# A ranked series of minibinder variants against PAPS reductase

The starting design was a helical minibinder of 71 residues, seated mainly through its third and fourth helices on phosphoadenosine 5'-phosphosulfate (PAPS) reductase from Xanthomonas campestris pv. campestris. All structures and binding outcomes described here are computational predictions, and none was measured.

Target sequence: MTALPATSIAAPSLDDLDALNAHLETLRADERVAWALQHGPQQAALSSSFGAQSAVTLHLLTQQRPDIPVILIDTGYLFPETYRFADALTERLSLNLQVYRPLVSRAWMEARHGRLWEQGMVGIDQYNNLRKVEPMRRALDELNVGTWFTGLRRSQSGGRAQTPIVQKRGDRYKISPIADWTDRDVWQYLQAHALPYHPLWEQGYVSIGDFHTTRRWEPGMREEDTRFFGLKRECGIHEDI

Starting binder sequence: MKTPEELMDLFEEVEDTEEAKELFKKEYRKAKKEGATEEELLDIILILKQFFLQIGMWEDFEEFIEEFKKE

Structure prediction before any mutation:
Amino acid sequence: MTALPATSIAAPSLDDLDALNAHLETLRADERVAWALQHGPQQAALSSSFGAQSAVTLHLLTQQRPDIPVILIDTGYLFPETYRFADALTERLSLNLQVYRPLVSRAWMEARHGRLWEQGMVGIDQYNNLRKVEPMRRALDELNVGTWFTGLRRSQSGGRAQTPIVQKRGDRYKISPIADWTDRDVWQYLQAHALPYHPLWEQGYVSIGDFHTTRRWEPGMREEDTRFFGLKRECGIHEDI
Amino acid sequence: MKTPEELMDLFEEVEDTEEAKELFKKEYRKAKKEGATEEELLDIILILKQFFLQIGMWEDFEEFIEEFKKE
């Protein structure tokens, strides 16, 4: 034999993530989703920030699993436009929307701790733990998520350049089916399916998260002018879990 | 010793999380050698945590930091 085909050497499986990822790299995003829905541990869920480009994964996943739970973390600090966008997409796509919130209300948190996002790195860390990480962890646990779909893309930040399609995270698998998509791929998908961008996109917002972490890009603005708590801002997806 | 802003700038230039972890170790150990306070060392840890959160990989940070603390 001159060479073994990849399929004859190793069947793609969750037991060998390197081989699985090499195989999934050759597939289209819809084929990656189909594979993960068939072979991933139950239950499957999709998390979404309902940010600028979020309609892509919402549509991609619901086309194959219409009742897939869609996790939205309501930090209490999202833009009104984000809530309206979530409502519009939920109606349009008949989403099984699973909204998770911090255990403490925004007002009570502020009464206890003040404006955490203004209190240095310790304050920012506490804010993120209370408003983002704890609710997401609780959602994944309560929904018994074994296969967790995300909209992460390599082109969104430097740290994501090597994002695998499948990652093991404890007892869960994290699936990034559009990891290799460019902004052009996203645009083409949205156009092909007549799907909207986030309403703030038209106002020049390039990163959409909490209203105190999001800044509109304006002509003449330097990149560092969009920094969050003195830190460089990234695309709106980087503000998600 | 670098500021939180300078550290985040460095982390945002890396290609992947393994490079970020190695850069963090280098900067943390350098700061400790230069006499950084416990609060300053904690800030270096929290900048890395913030970076991982921003790129959607907070679980990777949690695994890494538990191992790093054992050293």
């Amino acid at each position: 034999m001159t060479a073994l085909p990849a399929t004859s050497i190793a069947a793609p499986s969750l037991d060998d993530l390197d081989a699985l990822n090499a195989h999934l790299e050759t597939l289209r995003a819809d084929e990656r989703v189909a594979w993960a829905l068939q072979h991933g541990p139950q239950q499957a869920a999709l998390s979404s920030s309902f940010g600028a480009q979020s309609a892509v994964t919402l549509h991609l996943l619901t086309q194959q699993r219409p009742d897939i739970p869609v996790i939205l973390i309501d930090t209490g600090y999202l833009f009104p436009e984000t809530y309206r966008f979530a409502d519009a997409l939920t109606e349009r796509l008949s989403l099984n929307l699973q909204v998770y919130r911090p255990l403490v209300s925004r007002a009570w948190m502020e009464a206890r701790h003040g404006r955490l996002w203004e209190q240095g790195m310790v304050g920012i860390d506490q804010y993120n733990n209370l408003r983002k990480v704890e609710p997401m962890r609780r959602a994944l646990d309560e929904l018994n998520v074994g296969t967790w779909f995300t909209g992460l893309r390599r082109s969104q930040s430097g740290g994501r350049a090597q994002t695998p399609i499948v990652q093991k995270r404890g007892d869960r698998y994290k699936i990034s089916p559009i990891a290799d998509w460019t902004d052009r791929d996203v645009w083409q998908y949205l156009q092909a399916h007549a799907l909207p961008y986030h309403p703030l996109w038209e106002q020049g917002y390039v990163s959409i998260g909490d209203f105190h972490t999001t800044r509109r890009w304006e002509p003449g603005m330097r990149e560092e002018d969009t920094r969050f708590f003195g830190l460089k801002r990234e695309c709106g997806i980087h503000e998600d879990i | 010793m670098k500021t939180p802003e300078e550290l985040m700038d460095l982390f945002e230039e890396v290609e992947d999380t393994e490079e970020a972890k190695e850069l963090f170790k280098k900067e943390y150990r350098k700061a400790k050698k230069e006499g950084a306070t416990e609060e300053e060392l904690l800030d270096i840890i929290l900048i890395l945590k913030q970076f991982f959160l921003q790129i959607g990989m907070w679980e990777d940070f949690e695994e890494f930091i538990e191992e790093f603390k054992k050293e």

In binder helix 3, D43, L46, I47 and Q50 gathered around target M121, while K49 formed a salt bridge with target D125. Binder Q54, I55 and G56 made backbone hydrogen bonds to target R160 or K174. In helix 4, W58 lay against target V133, R137, W148 and I241, and the acidic E59, D60 and E62 paired with target K174, R169 and R137, respectively. A binder loop placed D16 against target Q162. Throughout, mutations are in the binder, and residues numbered above 100 belong to the target.

## Round 1: E15I/D43Y

The E15I/D43Y variant ranked lower than the starting design and was set aside. Binder E15 had only brushed the target segment G158 to Q162, whereas D43 had rested on target M121. The variant could not be placed reliably. A bulky tyrosine may have crowded M121, but the effects of the two mutations were not separated.

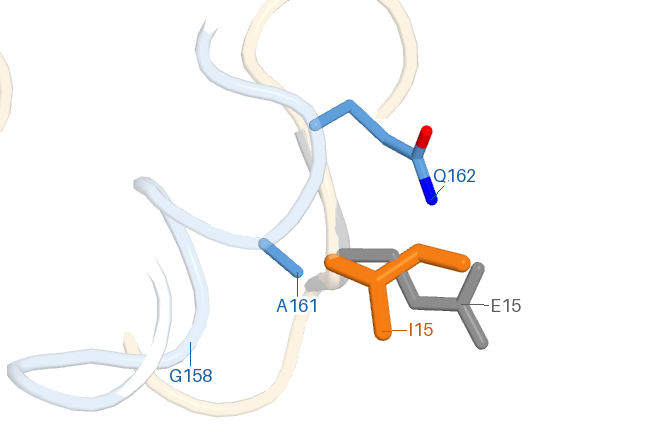
E15I overlaid on the earlier pose near target G158, A161 and Q162, with the old side chain gray, the new one orange and target residues blue. These views use one predicted model apiece and draw its polar contacts as dashes; the description keeps to bonds found in a majority of the models.

## Round 2: D9E/E62S

D9E/E62S was computed to be strongly unfavorable relative to the start. Binder D9 had been in marginal contact with target K232, while E62 had formed a salt bridge with target R137. No dependable pose emerged. Serine is short and uncharged, so loss of that bridge is a plausible cause.

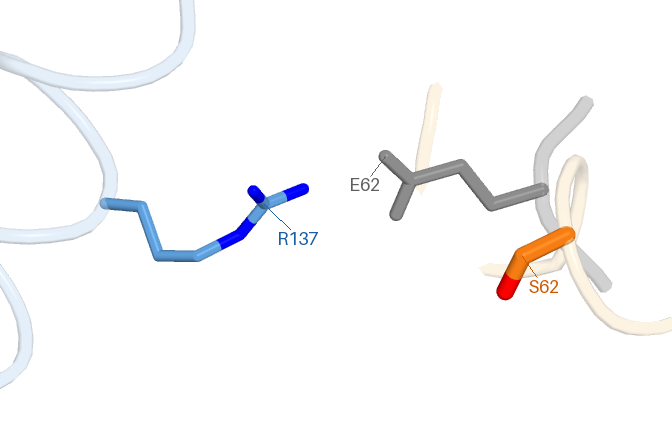
E62S superimposed on the earlier pose, beside target R137.

## Round 3: D9E/K49M

With D9E/K49M, the design ranked far below the start. Binder K49 had paired with target D125 and hydrogen-bonded to N129. Methionine has a similar reach but lacks the charged amine behind these interactions. The variant's placement was uncertain, and because D9E was also present in round 2, it could have contributed to both losses.

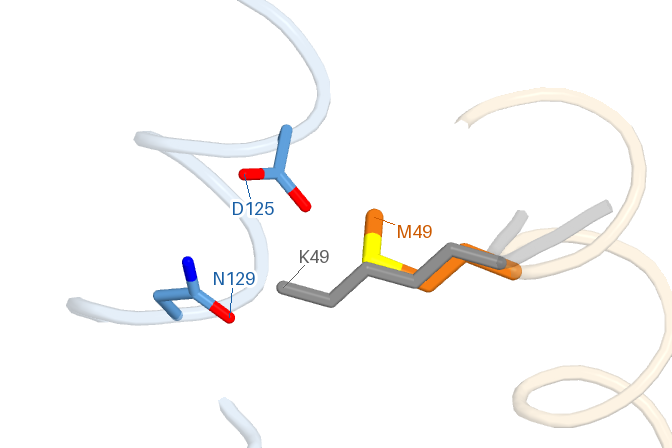
K49M laid over the earlier pose, with target D125 and N129.

## Round 4: L46Y/K49Y

L46Y/K49Y ranked far worse, leaving the start as the best design so far. Binder L46 had fitted against target M121, V122 and D125, next to the K49 salt bridge. Although no trustworthy complex was obtained, two aromatic rings may have been too large for this helix-to-helix contact, and tyrosine could not supply the charge of lysine.

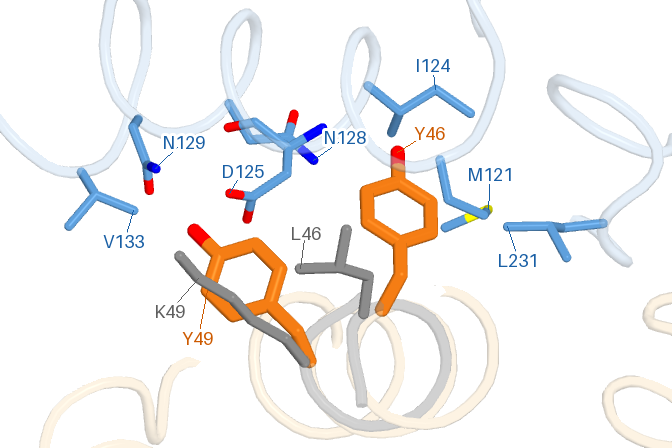
L46Y/K49Y on the earlier pose, with target residues including M121, D125 and N129.

## Round 5: V14L/E62N

The pair V14L/E62N was computed to be highly unfavorable and was dropped. Binder V14 had lightly touched target G158 and G159, and the new contacts could not be assigned. As in round 2, a neutral residue replaced the partner of target R137. This suggested a need for negative charge at position 62, although neither replacement was tested alone.

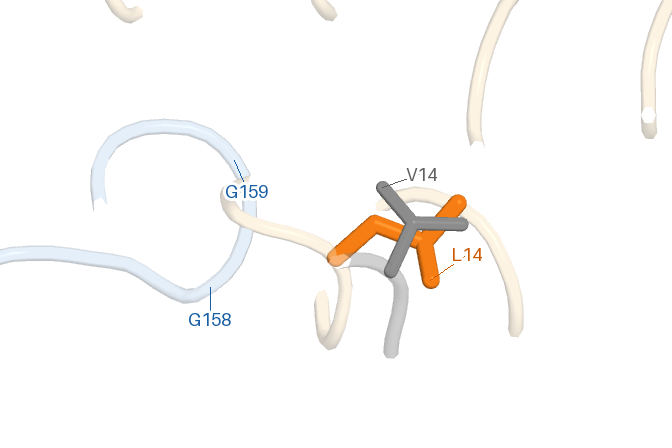
V14L overlaid on the earlier pose, near target G158 and G159.

## Round 6: E15M/D16S

E15M/D16S ranked higher than the start and became the best design so far. Binder M15 settled against target G158, which E15 had only grazed, and S16 preserved the contact with target Q162. Elsewhere, binder L53 gained packing with target I241. Uncharged side chains may have sat more comfortably along this glycine-containing stretch, but the gain could not be assigned to either mutation.

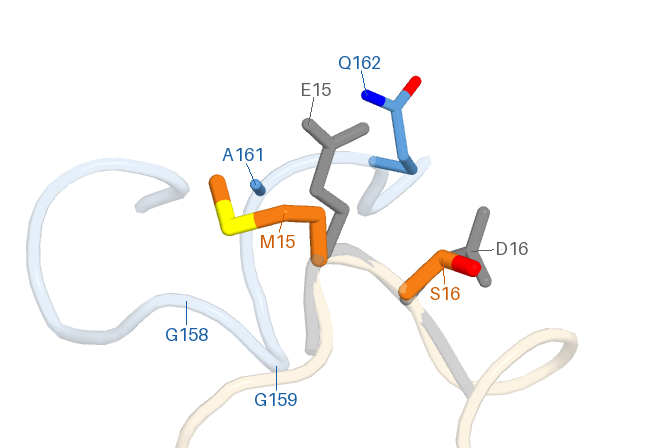
E15M/D16S beside target G158, G159, A161 and Q162.

## Round 7: E5F/W58L

Adding E5F/W58L gave a variant that ranked lower than the round 6 design. Binder E5 had leaned on target L231, whereas F5 found no stable partner. W58 had spanned target V133, R137, W148 and I241, of which L58 retained only V133. Binder F51 and L53 gained contacts with target G159 and V133, respectively, while S16 lost Q162. Leucine was probably too small to cover the surface occupied by the indole ring.

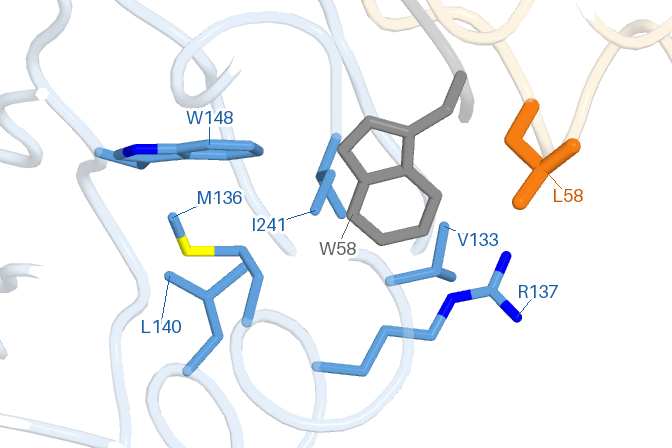
W58L among target V133, M136, R137, L140, W148 and I241.

## Round 8: I47W/Q54Y

I47W/Q54Y ranked far below the round 6 design. There, binder I47 had lain against target M121, and Q54 had made only glancing contact with target R160 and K232. The variant had no well-defined binding mode. Tryptophan may have overfilled the space around M121, though tyrosine at position 54 could also have interfered.

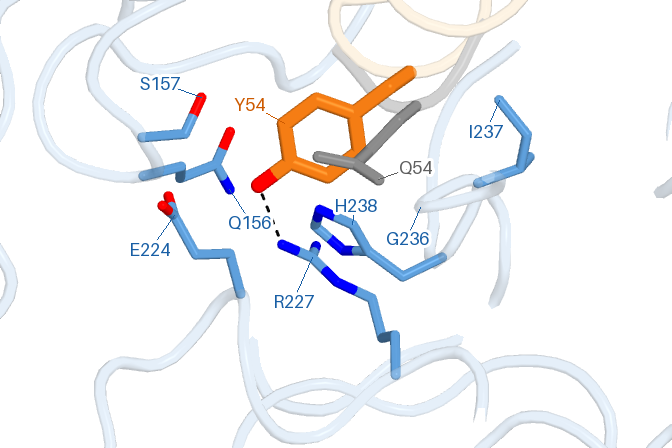
Q54Y with target residues including S157, R227 and H238.

## Round 9: M8W/L46K

M8W/L46K was computed to be very unfavorable, and the round 6 design was retained. Binder M8 had scarcely reached target K232, whereas L46 had packed against M121, V122 and D125. The variant's contacts were unresolved. Placing a charged amine beside the nonpolar M121 and V122 was plausibly costly, even with the acidic D125 nearby.

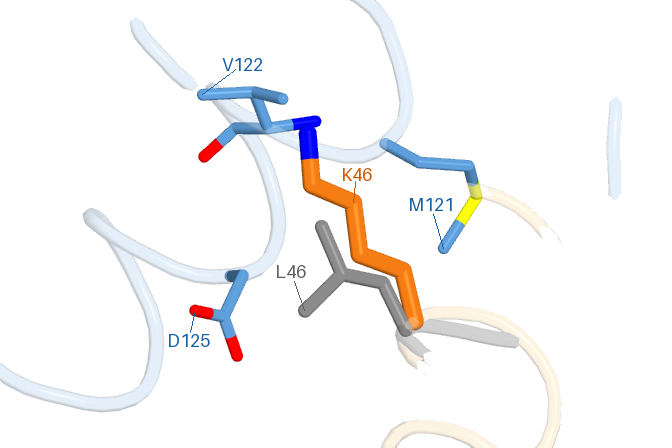
L46K superimposed on the earlier pose, with target M121, V122 and D125.

## Round 10: I47V/F51Y

I47V/F51Y ranked better than the round 6 design and was carried forward along with E15M/D16S. The smaller V47 still packed against target M121. Binder F51 had only skimmed target G159, but Y51 formed a hydrogen bond to its backbone. Packing was lost between binder M15 and target G158, and between binder I55 and target R160. Glycine leaves its backbone accessible to a tyrosine hydroxyl, which may explain the gain, although V47 could have contributed.

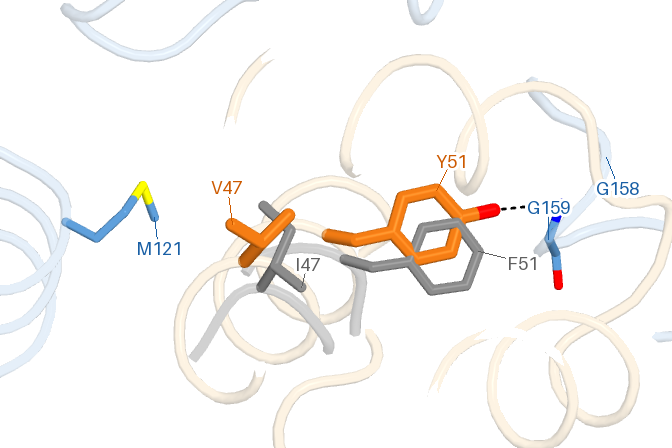
I47V/F51Y with target M121, G158 and G159.

## Round 11: S16Q/T17K

The S16Q/T17K variant ranked far lower than the round 10 design. In that design, binder S16 touched target Q162 and shared a backbone-to-backbone hydrogen bond with G158, while T17 just reached G159. No reliable pose was found for the variant. Longer side chains may have obstructed this close approach, and lysine would have added positive charge near target R160.

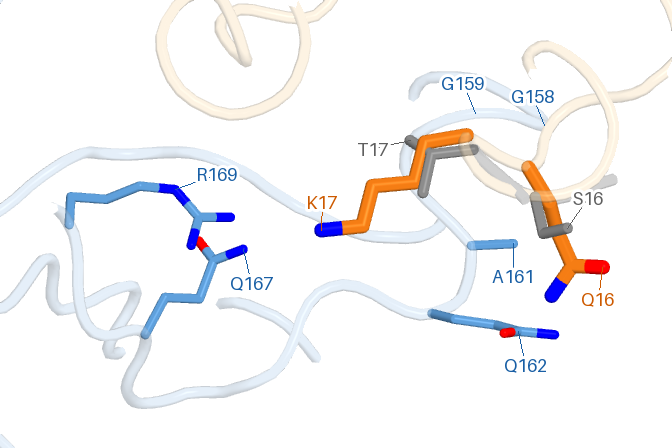
S16Q/T17K on the earlier pose, with target residues including G158, G159 and Q162.

## Round 12: V14P/E59D

V14P/E59D was computed to be strongly unfavorable and was not kept. Local changes were modest: binder P14 still grazed target G158, and D59, like E59, rested on target R169. However, binder V47 and M57 lost their packing with target M121 and T163, and the Y51 hydrogen bond disappeared, although W58 gained target L140. The rigid proline or the shorter acid may have shifted how the whole binder sat.

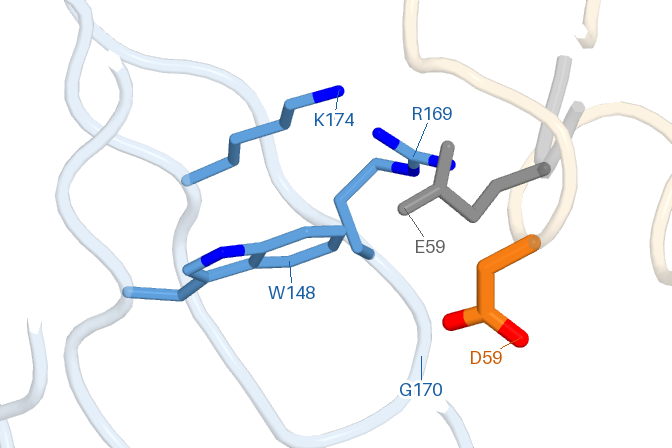
E59D near target W148, R169, G170 and K174.

## Round 13: S16N/W58N

S16N/W58N ranked far worse than the best design so far. Binder W58 had covered target V133, M136, R137 and W148, and S16 had adjoined G158 and Q162. The variant could not be positioned with confidence. A small polar amide would be a poor match for the largely nonpolar patch under W58, consistent with round 7, though S16N may have added to the loss.

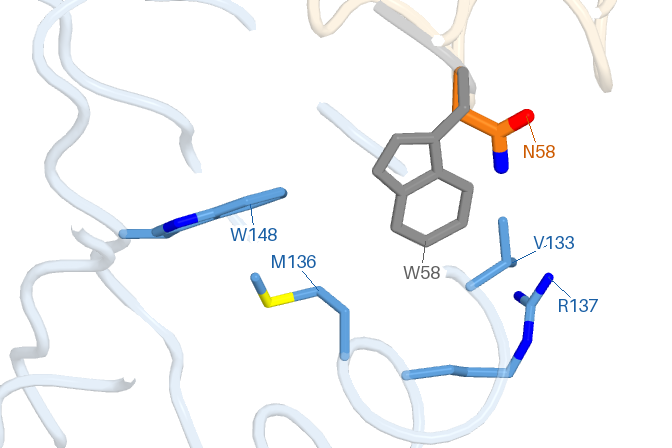
W58N laid over the earlier pose, with target V133, M136, R137 and W148.

## Round 14: P4W/E12W

With P4W/E12W, the binder ranked lower than the round 10 design. W4 contacted target M121 as P4 had done, and W12 lay on target S157, whereas E12 had only brushed R227 and K232. Binder Q50 gained contact with M121, but D43 lost it, and W58 lost target M136. These mixed changes did not clearly explain the decline.

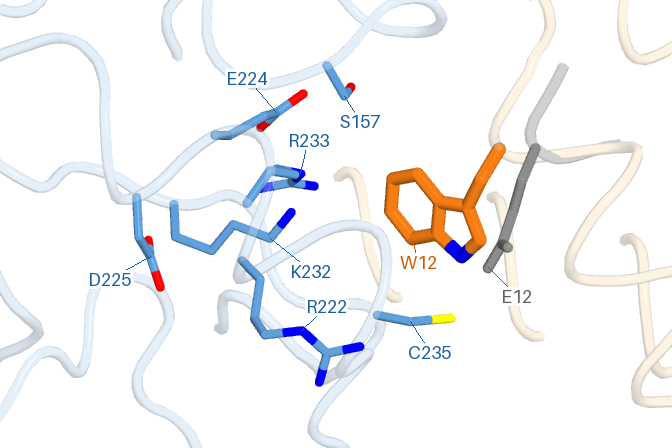
E12W with target residues including S157, E224 and K232.

## Round 15: I55N/E62A

The combination I55N/E62A was computed to be highly unfavorable and was discarded. Binder I55 had packed against target G159 and made a backbone hydrogen bond to R160, while E62 had paired with R137. The new arrangement was uncertain. Alanine could not preserve the salt bridge, and asparagine may have given up useful nonpolar packing.

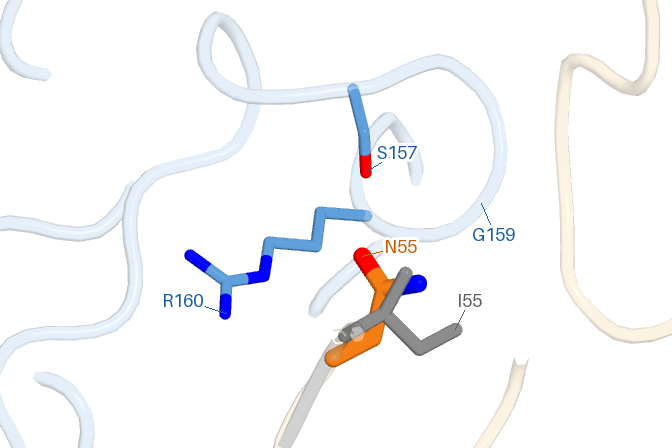
I55N overlaid on the earlier pose, near target S157, G159 and R160.

## Round 16: E13F/E63K

E13F/E63K ranked far below the round 10 design. Binder E13 had no persistent target contact, E63 lay at the fringe of target K168, R169 and G170, and the variant gave no dependable pose. Direct contacts therefore explained little, although reversing the charge at position 63 could have repelled this basic stretch.

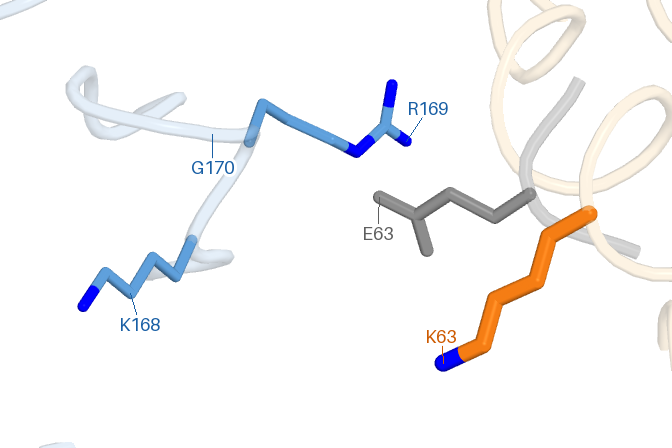
E63K with target K168, R169 and G170.

## Round 17: E5F/I55L

E5F/I55L ranked about level with the round 10 design, which remained the best design so far. Binder E5 had grazed target F229 and L231, whereas F5 packed against R227 and F228. L55 kept the interactions of I55 and added packing with target R160. Binder T17 gained contact with target G159, but Y51 lost its hydrogen bond there, so gains and losses may have cancelled.

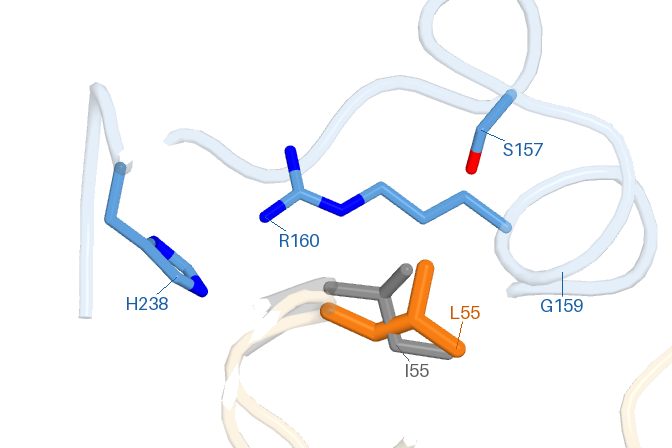
I55L beside target S157, G159, R160 and H238.

## Round 18: M15E/Q54E

M15E/Q54E ranked higher than the round 10 design and was kept. Binder position 15 returned to glutamate and remained in only faint contact with target G158, A161 and Q162. Q54 had skimmed target R160, F228 and F229, whereas E54 packed against F228. Either this packing or the added negative charge near a basic surface might have helped, although neither glutamate formed a salt bridge.

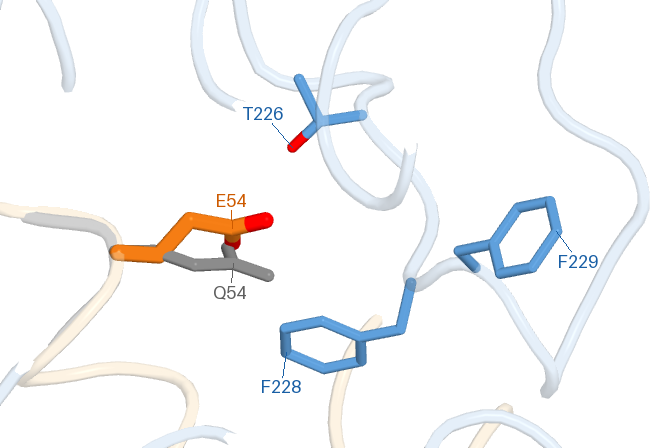
Q54E near target T226, F228 and F229.

## The final design and what the predictions favor

The round 18 design was the best overall. It ranked far higher than the start and had a confidently predicted interface. With position 15 restored, its net mutations were D16S/I47V/F51Y/Q54E.

Final binder sequence: MKTPEELMDLFEEVESTEEAKELFKKEYRKAKKEGATEEELLDIILVLKQYFLEIGMWEDFEEFIEEFKKE

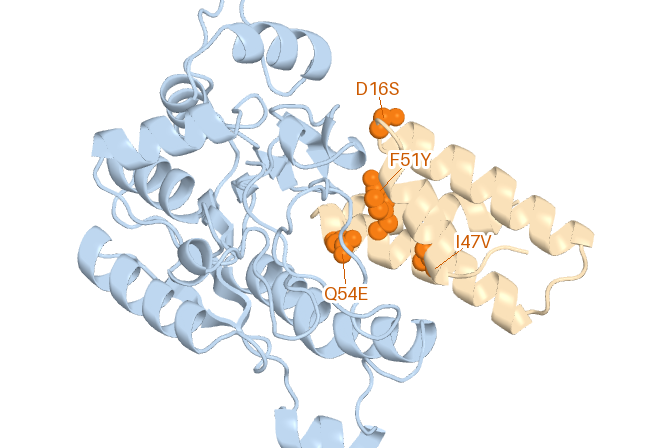
The final complex, with the target pale blue, the binder pale orange and the side chains that differ from the start shown as orange spheres.

Because mutations were made in pairs, preferences at single positions remain inferences. Along the target helix bearing M121 and D125, the predictions favored compact aliphatic residues at binder positions 46 and 47 and a lysine at 49. Beside target G158 to Q162, they favored a small serine at 16, a hydrogen-bonding tyrosine at 51, and isoleucine or leucine at 55. Glutamate at 54 was accommodated against target F228. In helix 4, they favored a broad aromatic side chain at 58, over target V133 and M136, together with the acids E59, D60 and E62 facing target K174, R169 and R137.

The changes to avoid, according to these rankings, were large aromatics or lysine around target M121, removal of the charge at binder position 49 or 62, a smaller residue at 58, and positive charge at 63. Variants with leucine or proline at 14, or longer side chains at 16 and 17, also ranked poorly. Extra aromatic packing from helix 1 brought no predicted benefit in the combinations tried.